# Editing a minibinder against a putative restriction endonuclease domain

We begin with a largely helical minibinder of 64 residues, which lays two helices and their connecting loop against a putative restriction endonuclease domain-containing protein from Cyanophyceae.

Starting design: MSSRELVDEMLGIFIQLKERIGSHTDDEIFEIMKRYLNEIKGLNISDERFERLRREVEEELARR

Target: MSVQLSPHKFTVDDYGKMAEIGVLKAGDRVELIRGEIIEMSPIGTRHAATVARLINLFINRLGNRAIAWPQNSIQLGNNSQPQPDVTLLQPRDDFYATQHPQPQDIFLLVEVADTTLEGDRTIKIPLYAEHHIPEVWLVNLPENCLQVYRQPTATGYQIISQFYPGDTLSLQTFPDITINVNQILGTPPGV

Backbone model:
Amino acid sequence: MSVQLSPHKFTVDDYGKMAEIGVLKAGDRVELIRGEIIEMSPIGTRHAATVARLINLFINRLGNRAIAWPQNSIQLGNNSQPQPDVTLLQPRDDFYATQHPQPQDIFLLVEVADTTLEGDRTIKIPLYAEHHIPEVWLVNLPENCLQVYRQPTATGYQIISQFYPGDTLSLQTFPDITINVNQILGTPPGV
Amino acid sequence: MSSRELVDEMLGIFIQLKERIGSHTDDEIFEIMKRYLNEIKGLNISDERFERLRREVEEELARR
């Protein structure tokens, strides 16, 4: 009789073929996490505004020192292809037209959390650490703060910091770039 | 691949997709599954056979 009750595990290769032939429709907001195809939460206006602020900030401050990669896939091993809200990538002449960005291409990965905070903390952050993404930001919209993860190990990030409106921080890869957290979080509604 | 093995494989795919892609109907999930198994994994399951296998999967899901 049946002995398998566990979810199927998709590979990045099969996931890519599913997208190419239209099994996964262009409007399906999905990502591949540890072999599972997972639907992403809808994006609200605060989330979208935060992504826009990050993109403008990074382009204005970094120019051609990095490629800003908004809401597009990266590849982590053979079973994960997440879509981070913003990724800063090593410059490449083809802008990754022939290959998804890999961990060695990534300077910074940013997730913006409105209703998805616990999933990001319990699923995505450990995944990013396992693949040695050097710096991850979690923009916590409900708590109005920025969480910064550095020094990845196989079991997690060793340095976790939290920044609030009015605080400043520098990018690990670009220490000459200092950012005020207000530039990311913006002005609270009704101010 | 035997009918039993296919039912087990289809159960695994359905559980994964239904749990994680909650915006899709059962019909949409089975259509994704059929295209994946035939066009990517190359199993070439006829429409008639797929419908029989689907009924077995649905019966198994109802028992759980």

The binder's first helix runs past target His8 and Phe10 toward a strand spanning Glu36 to Glu39, where the binder's loop takes over. Its second helix sets Tyr36 and Ile40 against a target helix bearing Asp14 and Met18.

All structures here, and the effects of all edits, are inferred from a model's predictions, with nothing measured. Each trial is compared with the best design so far, which we call the reference.

## Trial 1: glutamate 9 to leucine

Changing binder glutamate 9 to leucine comes out ahead in the prediction. Glutamate hydrogen-bonds to target His8, whereas leucine only grazes it, so the contacts don't explain the gain. Leucine may suit the helix better, and we carry it forward.

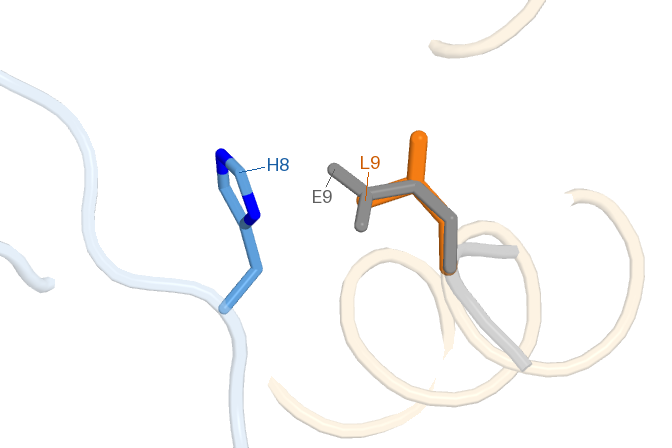
Glutamate 9 to leucine beside target His8, with the old side chain gray, the new one orange and the target blue. Here and below, any dashes link polar atoms that lie close in one sampled model; the text goes by what most predictions agree on, which may be fewer bonds.

## Trial 2: glutamine 16 to valine, glutamate 28 to tryptophan

With glutamine 16 to valine and glutamate 28 to tryptophan, the design is far less likely to bind, by the model. Valine loses glutamine's hydrogen bond to the target Ile37 backbone and its contact with Phe10, and the binder's loop loses backbone bonds to target Glu39. Position 28 hardly meets the target either way, making valine the likelier cause, though it isn't tested alone.

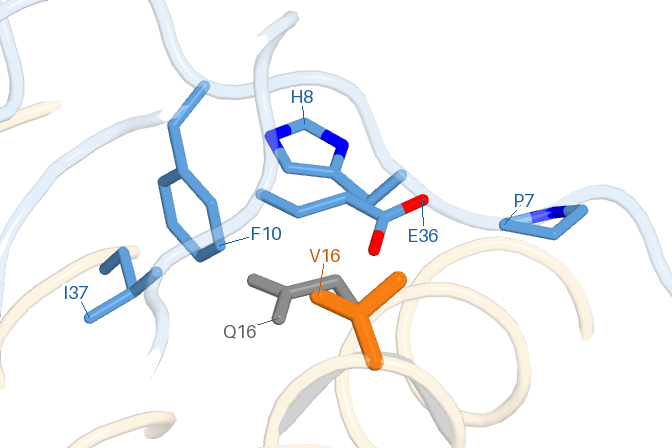
Glutamine 16 to valine, with target Pro7, Phe10, Glu36 and Ile37.

## Trial 3: isoleucine 21 to methionine, tyrosine 36 to tryptophan

Binder isoleucine 21 to methionine, paired with tyrosine 36 to tryptophan, falls behind in the prediction. Tryptophan covers the same target residues but lacks tyrosine's hydrogen bonds to His8 and Asp14. Methionine keeps target Ile37 and loses Glu39. Either edit could be responsible.

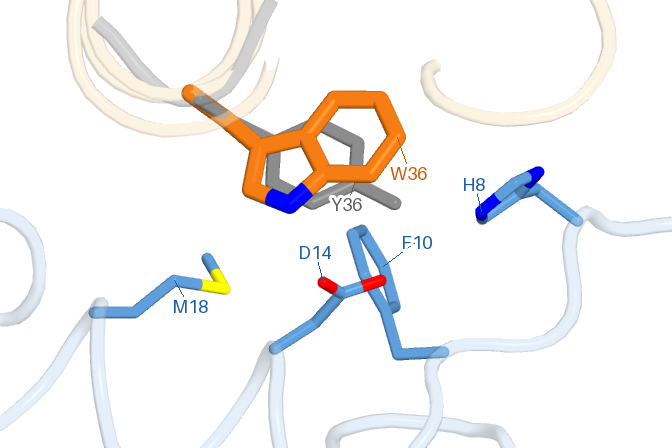
Tyrosine 36 to tryptophan among target His8, Phe10, Asp14 and Met18.

## Trial 4: arginine 20 to proline, isoleucine 21 to leucine

Arginine 20 to proline and isoleucine 21 to leucine together make the design more likely to bind, by the model. Proline gives up arginine's salt bridge with target Glu36 and rests along Ile37, Ile38 and Glu39. Leucine moves off that strand to target Asp28, while binder Ile15 gains target Ser6 and Pro7. The first helix may be seated better. Both edits join the reference and share the credit.

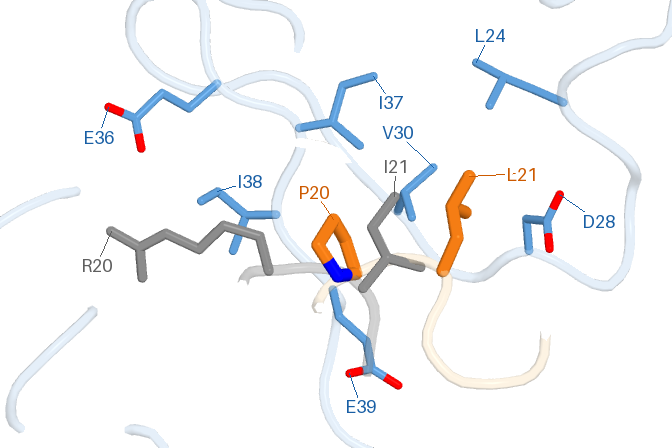
Arginine 20 to proline and isoleucine 21 to leucine, near target Asp28 and Glu36 through Glu39.

## Trial 5: histidine 24 to asparagine, arginine 35 to glutamate

The prediction puts histidine 24 to asparagine with arginine 35 to glutamate behind the reference. Asparagine picks up target Lys25, but glutamate loses arginine's contact with target Ile21, including a hydrogen bond to its backbone. Glutamate cannot donate such a bond, which may explain the setback.

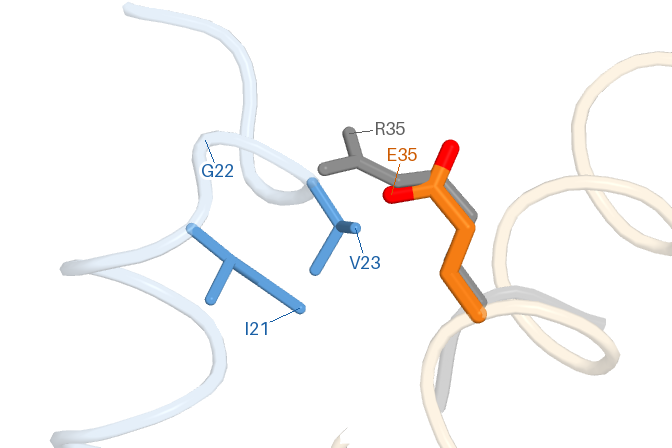
Arginine 35 to glutamate beside target Ile21, Gly22 and Val23.

## Trial 6: glutamine 16 to asparagine, leucine 21 to methionine

Glutamine 16 to asparagine plus leucine 21 to methionine comes out far behind in the prediction. The shorter amide bonds to the target backbone at His8 and Gly35 instead of Ile37, and methionine trades target Asp28 for Ile37. Binder Ile15 also lets go of target Ser6 and Pro7. The helix may have shifted, but this trial cannot separate the edits.

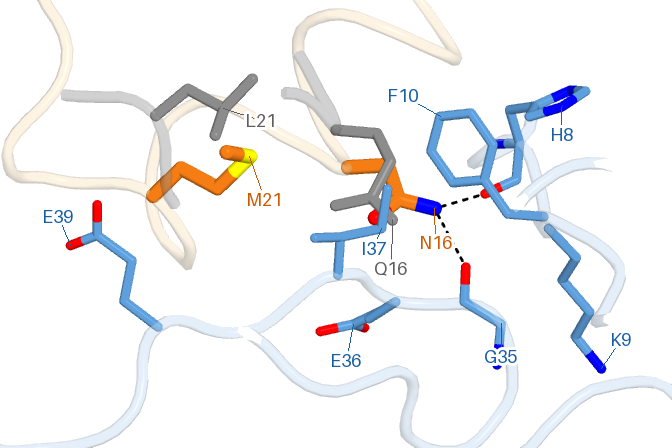
Glutamine 16 to asparagine and leucine 21 to methionine, with target His8, Phe10, Gly35 and Ile37.

## Trial 7: proline 20 to tyrosine, tyrosine 36 to asparagine

By the model, binding is much less likely after proline 20 to tyrosine and tyrosine 36 to asparagine. The new tyrosine hydrogen-bonds to target Glu36, but asparagine loses target His8 and Asp14 and only skims Phe10 and Met18. Removing the ring from that largely nonpolar patch plausibly outweighs any gain at position 20.

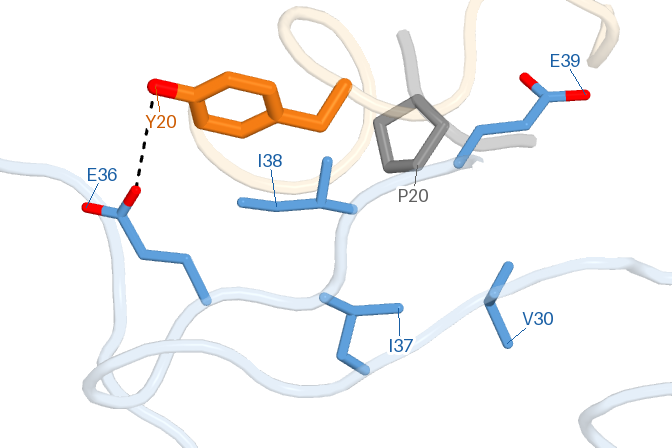
Proline 20 to tyrosine, with target Val30 and Glu36 through Glu39.

## Trial 8: proline 20 to glycine, histidine 24 to lysine

Proline 20 to glycine with histidine 24 to lysine moves ahead in the prediction. Glycine exchanges proline's packing for a backbone-to-backbone hydrogen bond with target Glu39, and binder Gly22 regains its bond to that residue. Lysine forms a salt bridge with target Asp28, which histidine only brushes. Backbone freedom and charge pairing may both contribute, and we keep both edits.

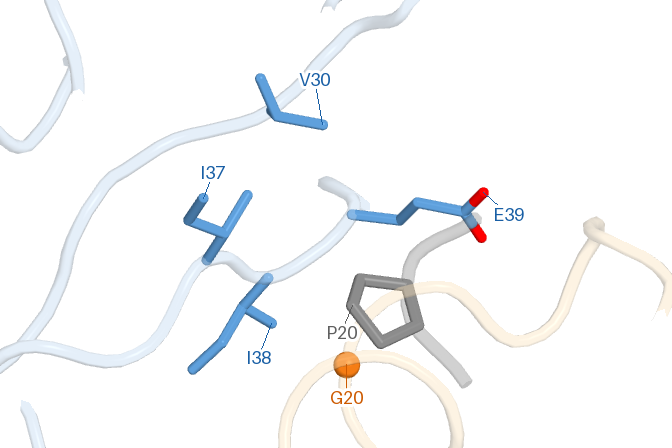
Proline 20 to glycine beside target Val30, Ile37, Ile38 and Glu39.

## Trial 9: leucine 21 to isoleucine, arginine 35 to lysine

Leucine 21 to isoleucine and arginine 35 to lysine leave the prediction about level. Isoleucine adds nonpolar contact with target Val30 and Ile37, while lysine stays on target Val23 but drops the bond to the target Ile21 backbone. The effects may cancel, or both may be small. The reference stands.

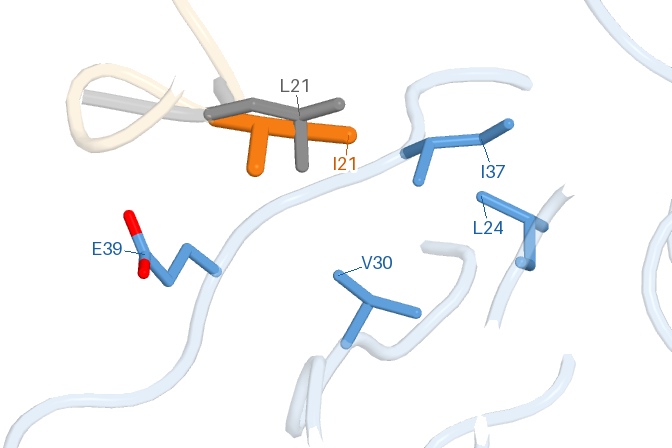
Leucine 21 to isoleucine among target Leu24, Val30, Ile37 and Glu39.

## Trial 10: glutamate 5 to aspartate, leucine 21 to valine

After glutamate 5 to aspartate and leucine 21 to valine, the model finds binding about as likely as before. Position 5 has no lasting target contact in either form. Valine, like isoleucine, adds target Val30 and Ile37, suggesting that extra packing here brings little. Neither edit is kept.

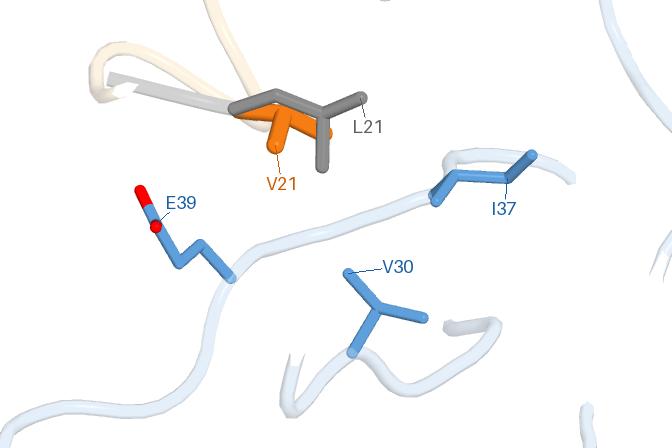
Leucine 21 to valine, with target Val30, Ile37 and Glu39.

## Trial 11: serine 23 to tyrosine

Serine 23 to tyrosine roughly ties with the reference in the prediction. Serine hydrogen-bonds to target Glu39 through backbone and side chain. Tyrosine leans on Glu39 and bonds to target Asp28 instead, while binder Leu21 and Gly22 lose their hold on Glu39. It looks like an even trade, and serine stays.

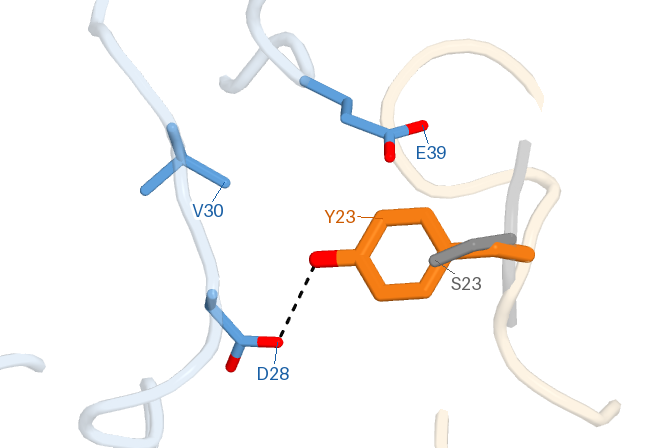
Serine 23 to tyrosine near target Asp28, Val30 and Glu39.

## Trial 12: isoleucine 13 to threonine, isoleucine 32 to glutamate

Isoleucine 13 to threonine and isoleucine 32 to glutamate put the design far behind in the prediction. Threonine retains little of isoleucine's contact with target His8. Glutamate remains on target Val23 and forms a salt bridge with target Lys25, but that lysine now lies near the binder's positive Arg35. Binder Gly20 also loses its bond to target Glu39. Polar groups may suit one or both sites poorly.

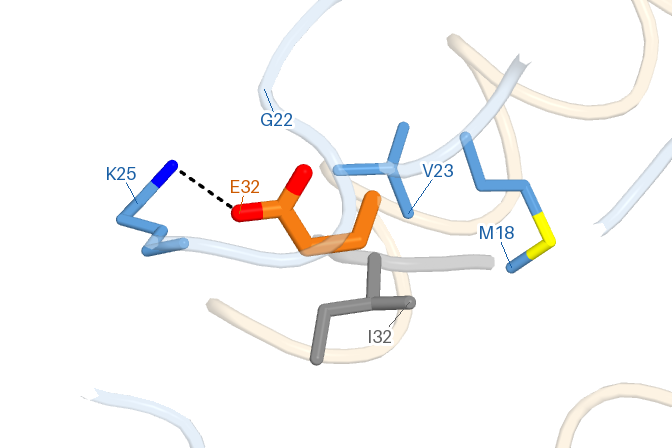
Isoleucine 32 to glutamate beside target Met18, Gly22, Val23 and Lys25.

## Trial 13: glycine 22 to leucine, isoleucine 40 to serine

The model makes binding less likely with glycine 22 to leucine and isoleucine 40 to serine. Position 22 keeps its backbone bond to target Glu39. Isoleucine 40 spans target Asp14, Lys17, Met18 and Ile21, whereas serine scarcely reaches Lys17, so lost packing is the likelier explanation.

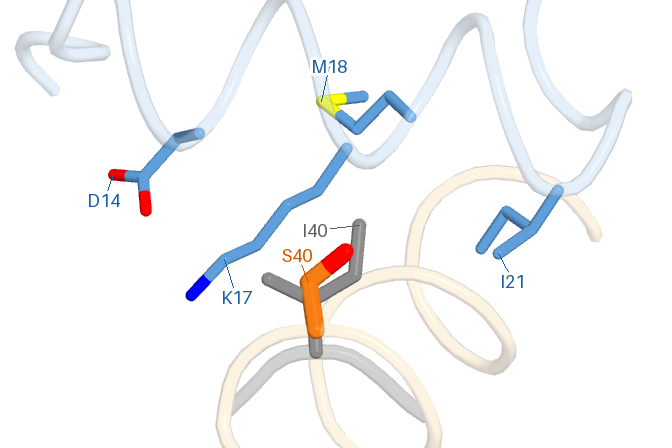
Isoleucine 40 to serine facing target Asp14, Lys17, Met18 and Ile21.

## Trial 14: glutamine 16 to asparagine

On its own, glutamine 16 to asparagine comes out about even in the prediction. Asparagine keeps target Phe10, Glu36 and the bond to the Ile37 backbone, adding bonds to the backbone at His8 and Gly35. This casts suspicion on methionine in trial 6, although the reference has changed since then. We retain glutamine.

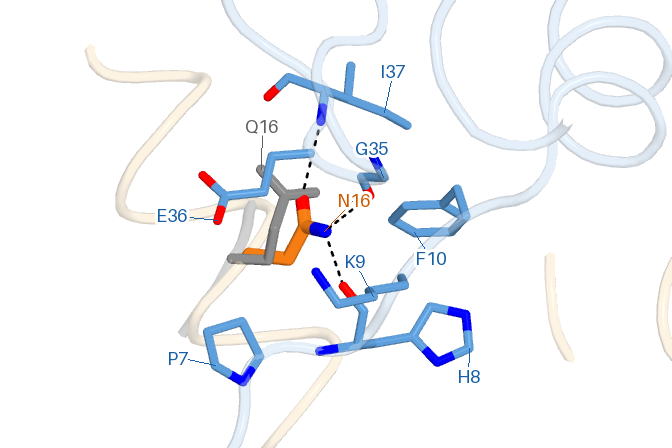
Glutamine 16 to asparagine, with target His8, Phe10, Gly35, Glu36 and Ile37.

## Trial 15: isoleucine 40 to methionine

Isoleucine 40 to methionine trails the reference in the prediction. Methionine meets the same target residues, and binder Arg35 even gains a bond to the target Gly22 backbone, so the contacts leave this unexplained. A compact, branched side chain may fit better than a flexible one.

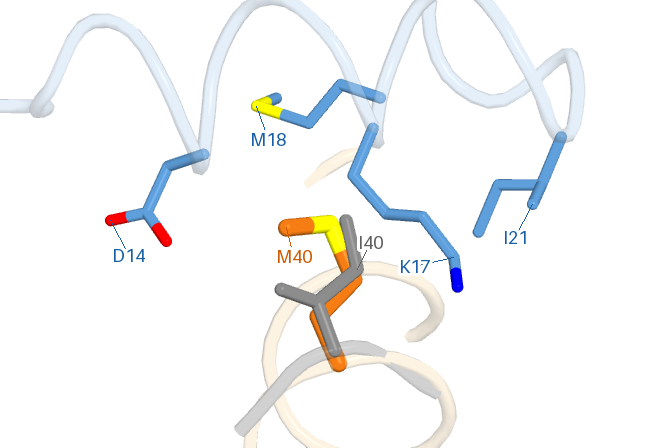
Isoleucine 40 to methionine facing target Asp14, Lys17, Met18 and Ile21.

## The edits carried forward

The best design is the one from trial 8, far ahead of the start in the prediction and with a confidently modelled interface. It carries glutamate 9 to leucine, arginine 20 to glycine, isoleucine 21 to leucine and histidine 24 to lysine.

Final design: MSSRELVDLMLGIFIQLKEGLGSKTDDEIFEIMKRYLNEIKGLNISDERFERLRREVEEELARR

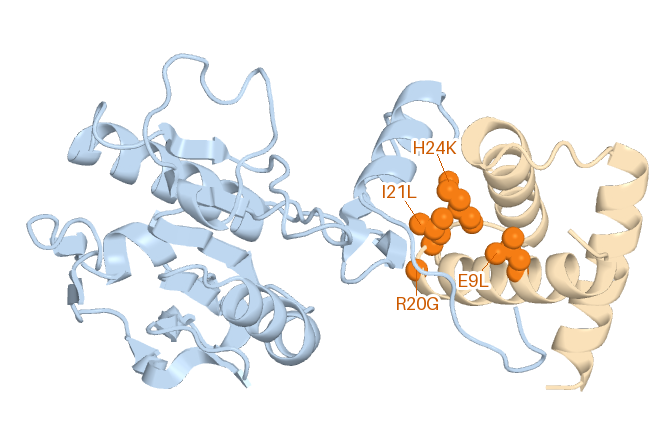
The final complex, with the target pale blue, the binder pale orange and side chains that differ from the start as orange spheres.

So what does this target want from a binder? On the first helix, the predictions favor leucine over glutamate at 9, and an amide at 16 that can bond to the target backbone. Around the loop, they favor glycine at 20 together with lysine at 24, meeting target Glu39 and Asp28. Binder position 21 appears to accept leucine, isoleucine or valine.

On the second helix, they favor tyrosine at 36 for its ring and hydroxyl, isoleucine at 40 against the target helix, and a long positive side chain at 35. They argue against methionine at 40 and, on evidence from paired edits only, against valine at 16, methionine at 21, glutamate at 35, tryptophan at 36, small polar residues at 36 or 40, and polar replacements for the isoleucines at 13 and 32.